Side-chain swaps in a minibinder against a DUF2383 protein

The starting design is a 76-residue helical minibinder that lies across the helices of its target, a DUF2383 domain-containing protein from Verrucomicrobiales.

Target: MEIPFDPAAPMYHTAHIHDRCICICNRLLRGELSAVETYTQVIDKYTHSDADEILRQIRKDHSRSANLLSANVRDMSGEPEKNSGAWGLVATVAQGAANLFGPRSAIESLLKGEEADRDDYENALLDENVGPECKELIREDLLPAVLHHVSTLQELVIRNEHES

Starting design: MGFNSAPGRWILKNYPELGKDPKLRRQIFKADKQFLREVRDEVPEEYRSRVRRVLGGEPSDEALDEIMELVERVVS

Structure prediction before any mutation:
């Protein structure tokens, strides 16, 4: 698609960027909803372990991030997504990995998902279609949570290596 | 990979061994078809007849490749 560029039509430019920002934030929201579903699947396998409490806290963080993204979409007059959509398949893959490879593989699957989330937020910070309020939300709340999750899961992977 | 990657493509990249399971390949097709539906209005106008054809068509490896190509147009 070729969109004519017209510097004399700034309102057209602003509306296009605004719509793109809503779309980007809604895709990030779908990712967070998928993360909640994925953690739910994995937590069912880890009942009564030390990791159980850690994974439940991370899932709660993803629920909070989904709520923040939903509110941000509403602030832009967009309609926030309510389900993970097509990304719900990631939860199914995490369940399959746990069944085939045991609890360590399930934690590694969650880590891969968090690394994808990190990359998504870092890319959004570089995207000129993402508005300054959205970038501040990412910078102050969303990305720091994901970086913490990556670090926490890396530590769990290492702990399981030493105990096996 | 970012937020513009279809879930099936992401799974095949990160877990290529799971792509050999016929049941998971059917799930991958359904998921990526659903993702294309979610983003179809963000695909450039010149590709939208291709989008309609692949969404109305039968599953196949060719259809999955077409979905992946069309999803890449969302980011272009």
């Amino acid at each position: 698609m070729e969109i004519p560029f017209d510097p004399a039509a700034p309102m057209y430019h602003t509306a296009h960027i605004h719509d793109r920002c809503i779309c980007i934030c809604n895709r990030l929201l779908r990712g967070e909803l998928s993360a909640v579903e994925t953690y739910t699947q994995v937590i069912d396998k880890y009942t009564h372990s030390d990791a159980d409490e850690i994974l439940r806290q991370i899932r709660k963080d993803h629920s909070r991030s989904a709520n923040l993204l939903s509110a941000n979409v509403r602030d832009m007059s967009g309609e926030p997504e309510k389900n993970s959509g097509a990304w719900g398949l990631v939860a199914t893959v995490a369940q399959g990995a746990a069944n085939l490879f045991g609890p360590r593989s399930a934690i590694e699957s969650l880590l891969k998902g968090e690394e994808a989330d990190r990359d998504d937020y870092e890319n959004a910070l570089l995207d000129e279609n993402v508005g300054p309020e959205c970038k501040e939300l990412i910078r102050e709340d969303l990305l720091p949570a994901v970086l913490h999750h990556v670090s926490t899961l890396q530590e769990l992977v290492i702990r399981n290596e030493h105990e096996s | 990979m970012g937020f513009n990657s279809a879930p099936g493509r992401w799974i095949l990249k990160n877990y290529p061994e799971l792509g050999k399971d016929p049941k998971l390949r059917r799930q991958i097709f359904k998921a990526d078809k659903q993702f294309l539906r979610e983003v179809r209005d963000e695909v450039p106008e010149e590709y939208r007849s291709r989008v309609r054809r692949v969404l109305g068509g039968e599953p196949s490896d060719e259809a999955l490749d077409e979905i992946m190509e069309l999803v890449e147009r969302v980011v272009s």

The binder's opening loop sets F3 against target I24, R27, L28 and D120. Its first helix lays P7, W10 and I11 on a largely nonpolar patch around target W87, L89 and V93, while its third helix pairs E38 and E42 with target arginines.

All structures and binding changes here come from computation, not experiment. Each mutant is built on and compared with the working design, the best so far, and swaps always refer to the binder.

1. What's the likely effect of N4M? Prediction: Likely no real change, so N4 stays. This loop asparagine only grazes target R27, whereas methionine lies against target I24, R27, L28 and D120. The binder shifts, however, and its F3 leaves target I24, so gains and losses may cancel.

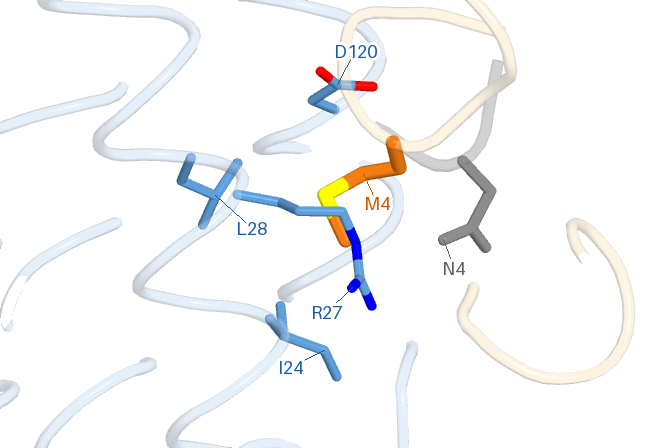
N4M beside target I24, R27, L28 and D120, with the old side chain gray, the new one orange and target residues blue. These views use one predicted model apiece and draw its polar contacts as dashes; the text counts only contacts that most of the models share.

2. Does A31R reduce the binder's hold on the target? Prediction: Yes, the hold is reduced. A31, in the third helix, rests on target L89, and the mutant cannot be placed reliably. A long, charged side chain probably fits this nonpolar spot poorly.

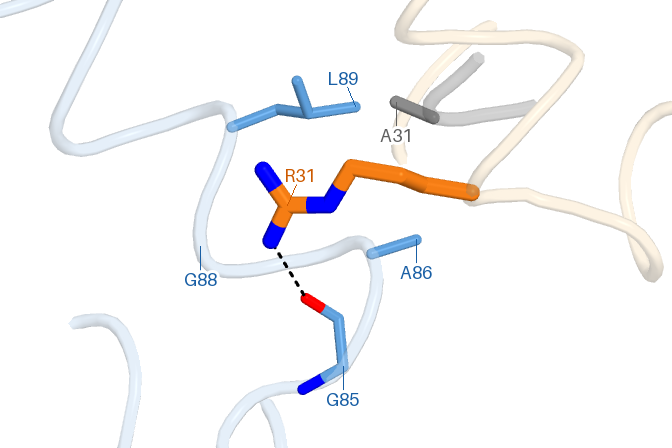
A31R with target G85, A86, G88 and L89.

3. What happens to affinity with Y15F+L18S+E38D? Prediction: Affinity falls. The swaps remove the hydroxyl with which binder Y15 can bond to target S109, shrink a leucine near target V93 and L100, and shorten the acid that reaches target R30. The binding mode becomes uncertain, and any of these could be responsible.

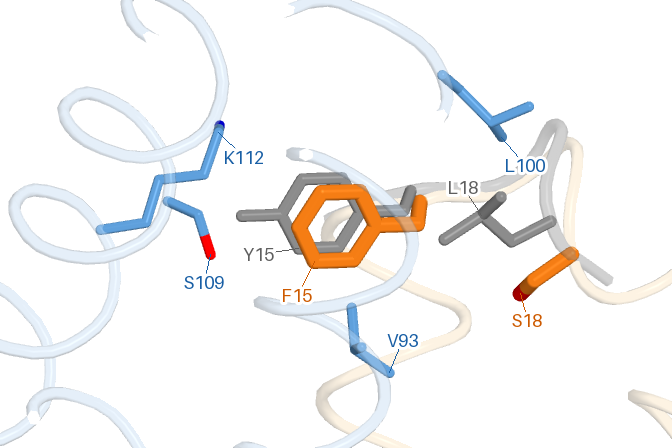
Y15F and L18S, overlaid on the earlier pose, with target V93, L100, S109 and K112.

4. Does W10L sacrifice binding strength? Prediction: Yes, a great deal. From the first helix, W10 spans target W87, V90, K112, G113 and A116. Leucine is presumably too small to replace that broad ring, and no convincing complex emerges.

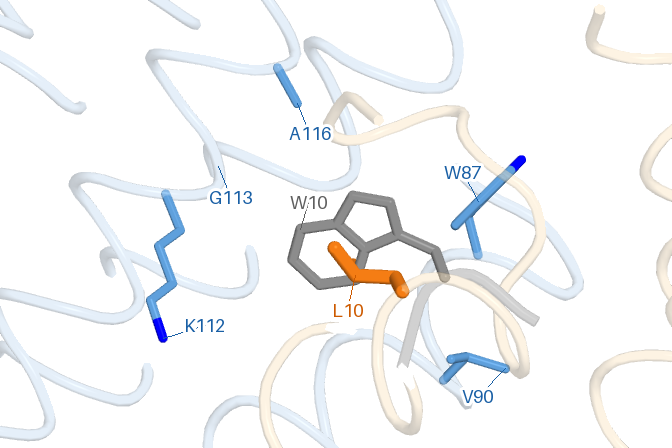
W10L among target W87, V90, K112, G113 and A116.

5. What's the likely effect of A6S? Prediction: Likely a gain in binding, and the swap is kept. Both residues merely brush target W87, so the contacts offer no explanation. Serine may suit the turn into the binder's first helix.

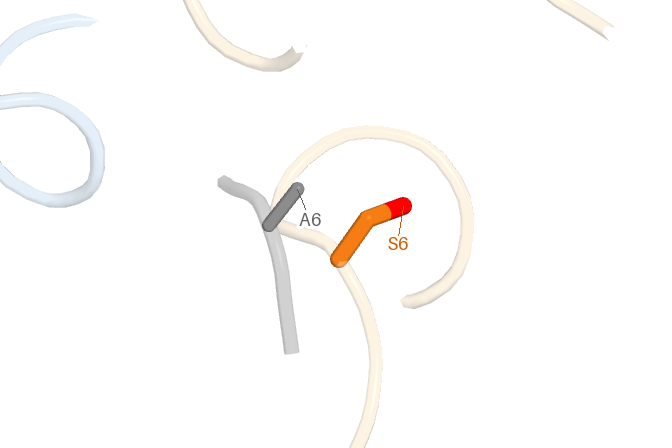
A6S, with no target residue near enough to draw.

6. Does Q27R loosen the binder's hold? Prediction: No, the hold becomes firmer, and the swap joins the working design. This third-helix position trades contact with target V93 for L89 and T92. Arginine's long stem may cover that surface while its charge stays in water.

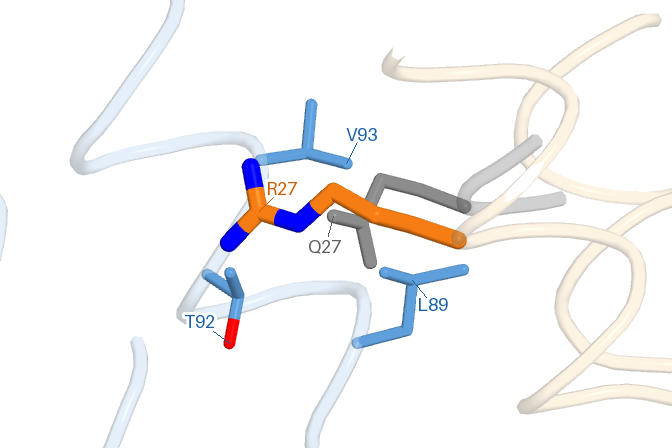
Q27R with target L89, T92 and V93.

7. What happens to affinity when M1S is introduced? Prediction: Affinity falls sharply. The binder's first residue leans on target N123 and A124, and with serine there the placement is unreliable. Losing methionine's reach may matter in this particular sequence, but the contacts hardly explain so large a drop.

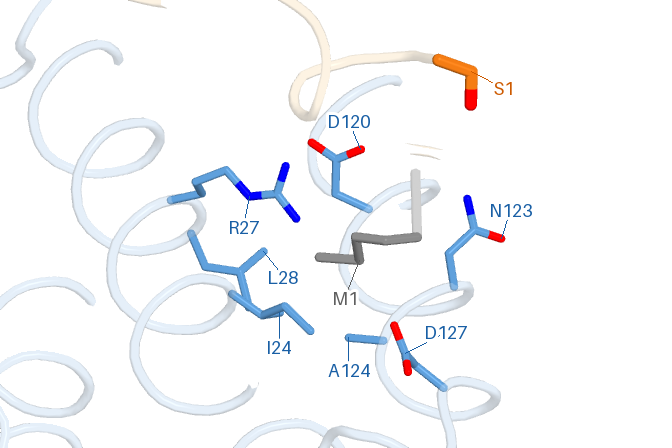
M1S, overlaid on the earlier pose, with target residues including N123, A124 and D127.

8. Does I11V+L18M+Q34E+E42M sacrifice binding strength? Prediction: Yes, heavily, and no dependable pose remains. Beforehand, binder I11 meets target L89, V90 and V93, binder L18 skims the same patch, and binder Q34 meets target A86. Methionine cannot keep E42's salt bridges to target R20 and R27, a plausible cause that is not isolated here.

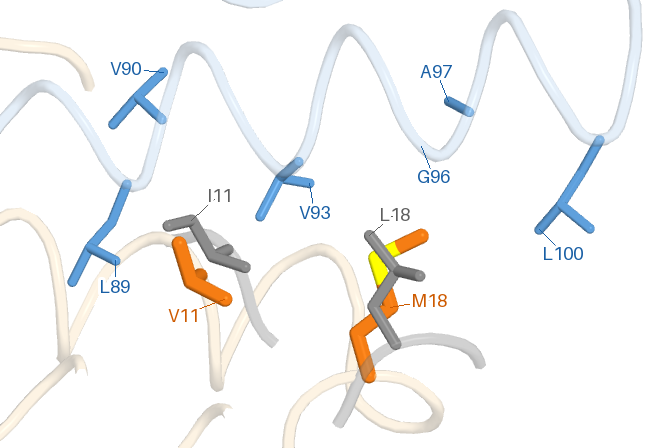
L18M and I11V with target residues including L89, V90, V93 and L100.

9. What's the likely effect of P7E+Q34G+F35L+E42R? Prediction: Likely a large loss, with the pose unresolved. Binder P7, Q34 and F35 together cover target A86 and W87. Adding charge and removing bulk there may hurt, as may facing target R20 and R27 with another arginine.

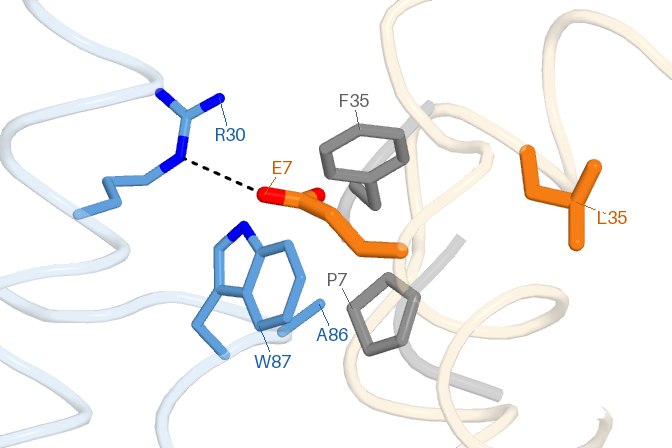
P7E and F35L with target R30, A86 and W87.

10. Does R9Q+R50E+A63S+E72R weaken the hold? Prediction: Yes, greatly. None of these helical positions touches the target steadily, before or after. Yet the binder shifts, its F3 leaving target L28 and its I11 leaving target L89, which suggests an indirect effect through fold or charge.

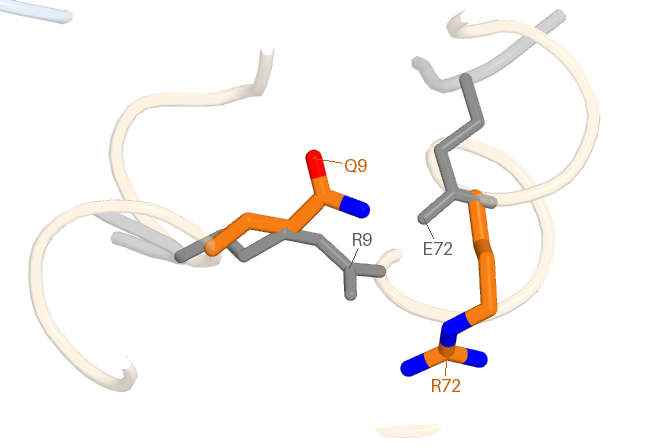
R9Q and E72R, with no target residue near enough to draw.

11. What happens to affinity with M1S+K30E+P59Y? Prediction: Affinity rises, and all three swaps carry forward. Binder S1 only grazes target N123, while positions 30 and 59 make no lasting contact. Binder F3 gains a backbone hydrogen bond to target D120, though binder F35 loosens from target A86 and W87. Since M1S alone does poorly, one or both companions probably compensate indirectly.

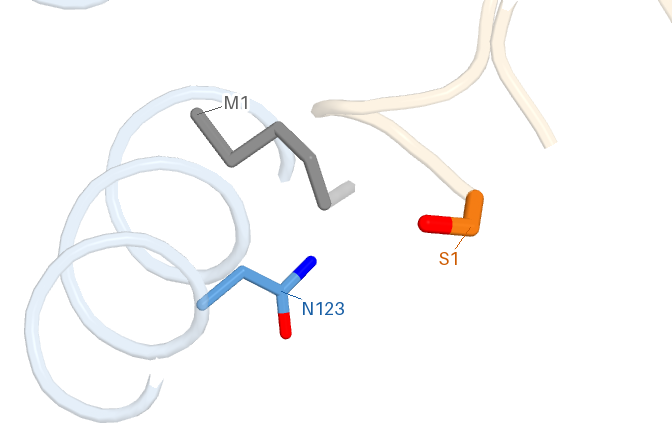
M1S beside target N123, with the old binder overlaid on the new pose.

12. Does S5P+I11V+F35Y+E38P cost binding strength? Prediction: Yes, a lot, and the complex is poorly defined. The first three swaps lie along the target's W87 to V93 patch. Proline at binder position 38 removes the salt bridge to target R30 and may distort the third helix, making it a suspect.

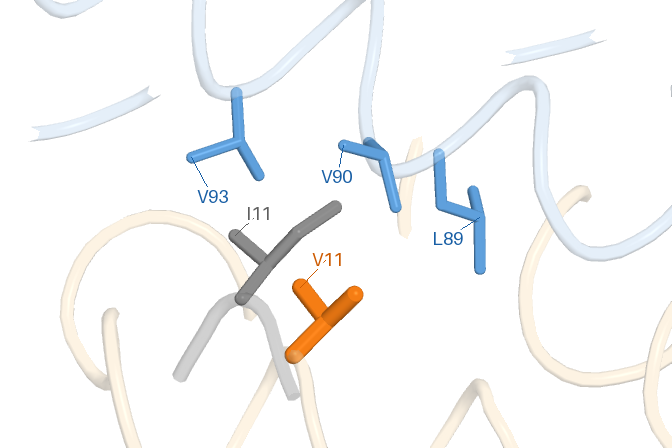
I11V with target L89, V90 and V93.

13. What's the likely effect of Y15M+F35L+E38K+V39E? Prediction: Likely a large loss, with no trustworthy placement. Methionine gives up Y15's hydrogen bond to target S109, and lysine puts a like charge opposite target R30. Binder F35 and V39 make only light contacts beforehand, but the blame cannot be divided.

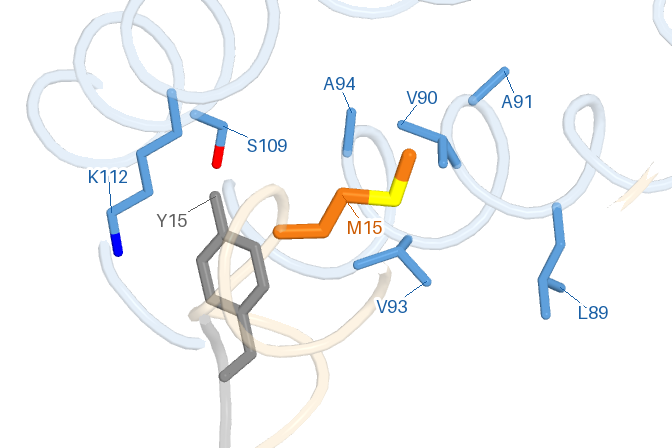
Y15M, overlaid on the earlier pose, with target residues including V93, S109 and K112.

14. Does S5E reduce the hold? Prediction: Yes, by a wide margin. Either residue at this loop position just brushes target W87. The cost may arise elsewhere, as binder F3 loses its backbone bond to target D120 and binder E38 sits less snugly against target R30 and G85.

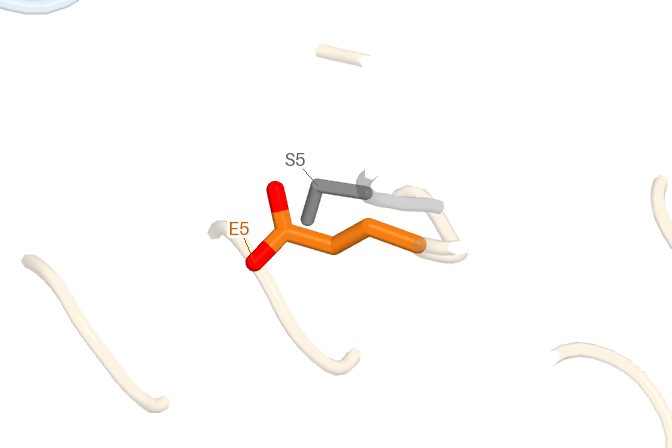
S5E, with no target residue near enough to draw.

15. What happens to affinity with S5E+I11V+F35W+E72R? Prediction: Affinity rises greatly, and this becomes the working design. Valine keeps target L89 and V93 but releases V90, and tryptophan settles against target A86. Binder E5 still grazes target W87, and binder R72 stays off the interface. In the opening loop, N4 gains hydrogen bonds to target D120 and N123 as F3 leaves target I24 and L28. S5E alone is unfavorable, so the gain seems to need one or more of the other swaps.

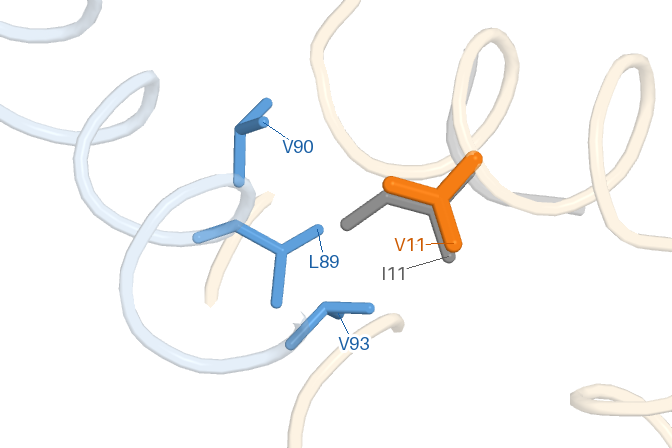
I11V beside target L89, V90 and V93.

16. Does E38G sacrifice binding strength? Prediction: Yes, severely. Glycine loses the salt bridge to target R30, the contact with target G85 and the hydrogen bond to the backbone of target A86. The binder shifts and its opening loop loses hydrogen bonds too, suggesting that E38 anchors the whole arrangement.

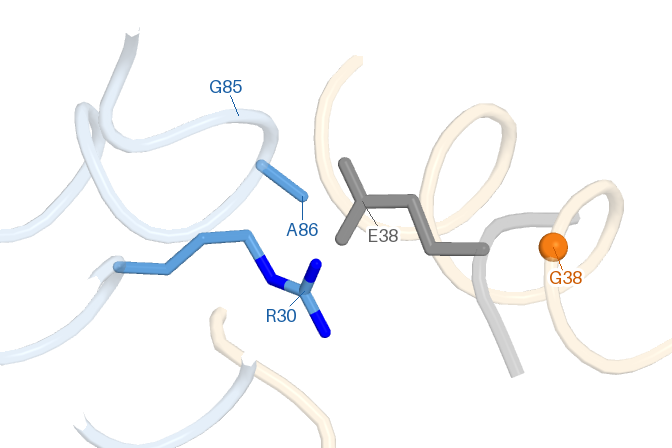
E38G with target R30, G85 and A86.

17. What's the likely effect of P7M+L24A+W35F? Prediction: Likely a large loss, leaving the pose in doubt. Binder P7 nestles among target A86, W87 and L89, and binder W35 also meets A86, so reshaping either may spoil the fit. Binder L24 has no steady target contact but may support the fold.

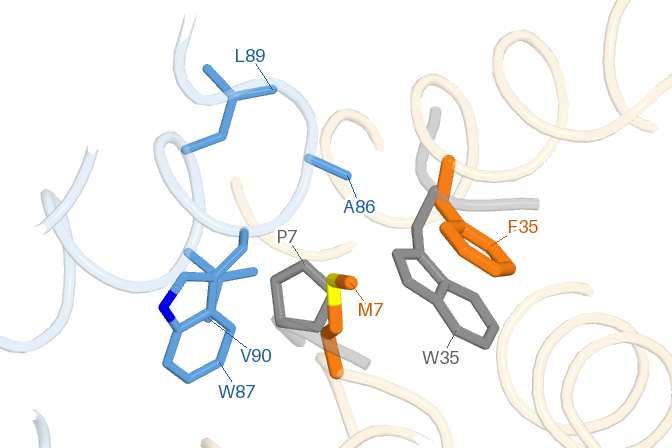
P7M and W35F with target A86, W87, L89 and V90.

18. Does V11I+R27Q+W35F+D65E weaken the hold? Prediction: Yes, the hold is reduced. Isoleucine regains target V90, glutamine trades target T92 for L89, phenylalanine eases away from target A86, and binder position 65 remains out of contact. The opening loop loses hydrogen bonds to target R27, D120 and N123, which may outweigh the recovered nonpolar contact.

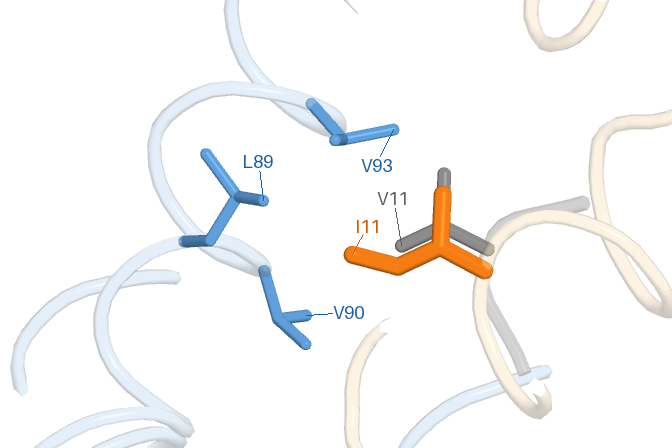
V11I with target L89, V90 and V93.

The best design overall is mutant 15, which carries M1S+S5E+A6S+I11V+Q27R+K30E+F35W+P59Y+E72R. It is predicted to bind far better than the start, through a confidently modelled interface.

Final design: SGFNESPGRWVLKNYPELGKDPKLRRRIFEADKQWLREVRDEVPEEYRSRVRRVLGGEYSDEALDEIMELVRRVVS

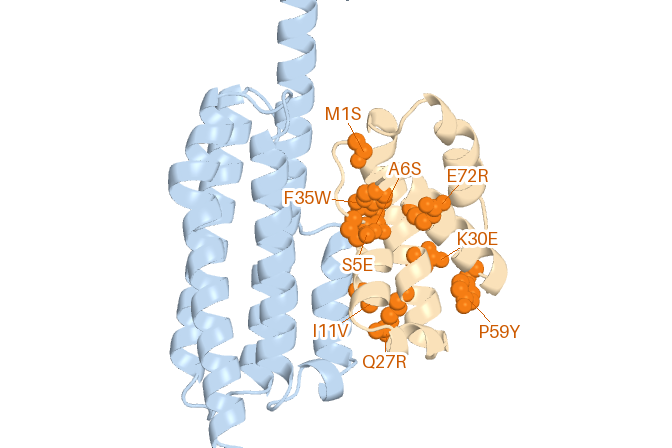
The final complex, with the target pale blue, the binder pale orange and side chains that differ from the start as orange spheres.

Against this target, the predictions favor a nonpolar center with polar anchors around it. The center calls for a broad ring at binder W10, reaching from target W87 to A116, and compact side chains at binder P7, V11 and A31 around target L89. Arginine at binder position 27, beside target T92, helps on its own, as does serine at position 6. Binder V11 and W35 are supported only in combination.

At the edges, the predictions favor glutamate at binder position 38, facing target R30. With less direct evidence, they also favor the acid of binder E42 opposite target R20 and R27, the hydroxyl of binder Y15 at target S109, and hydrogen bonds from binder N4 to target D120 and N123.

They argue against shrinking binder W10, putting arginine at A31, or removing or reversing the acids that face the target's arginines. They also caution against treating loop or noncontacting positions as free to change, since M1S and S5E each lower predicted binding alone yet both belong to the best design.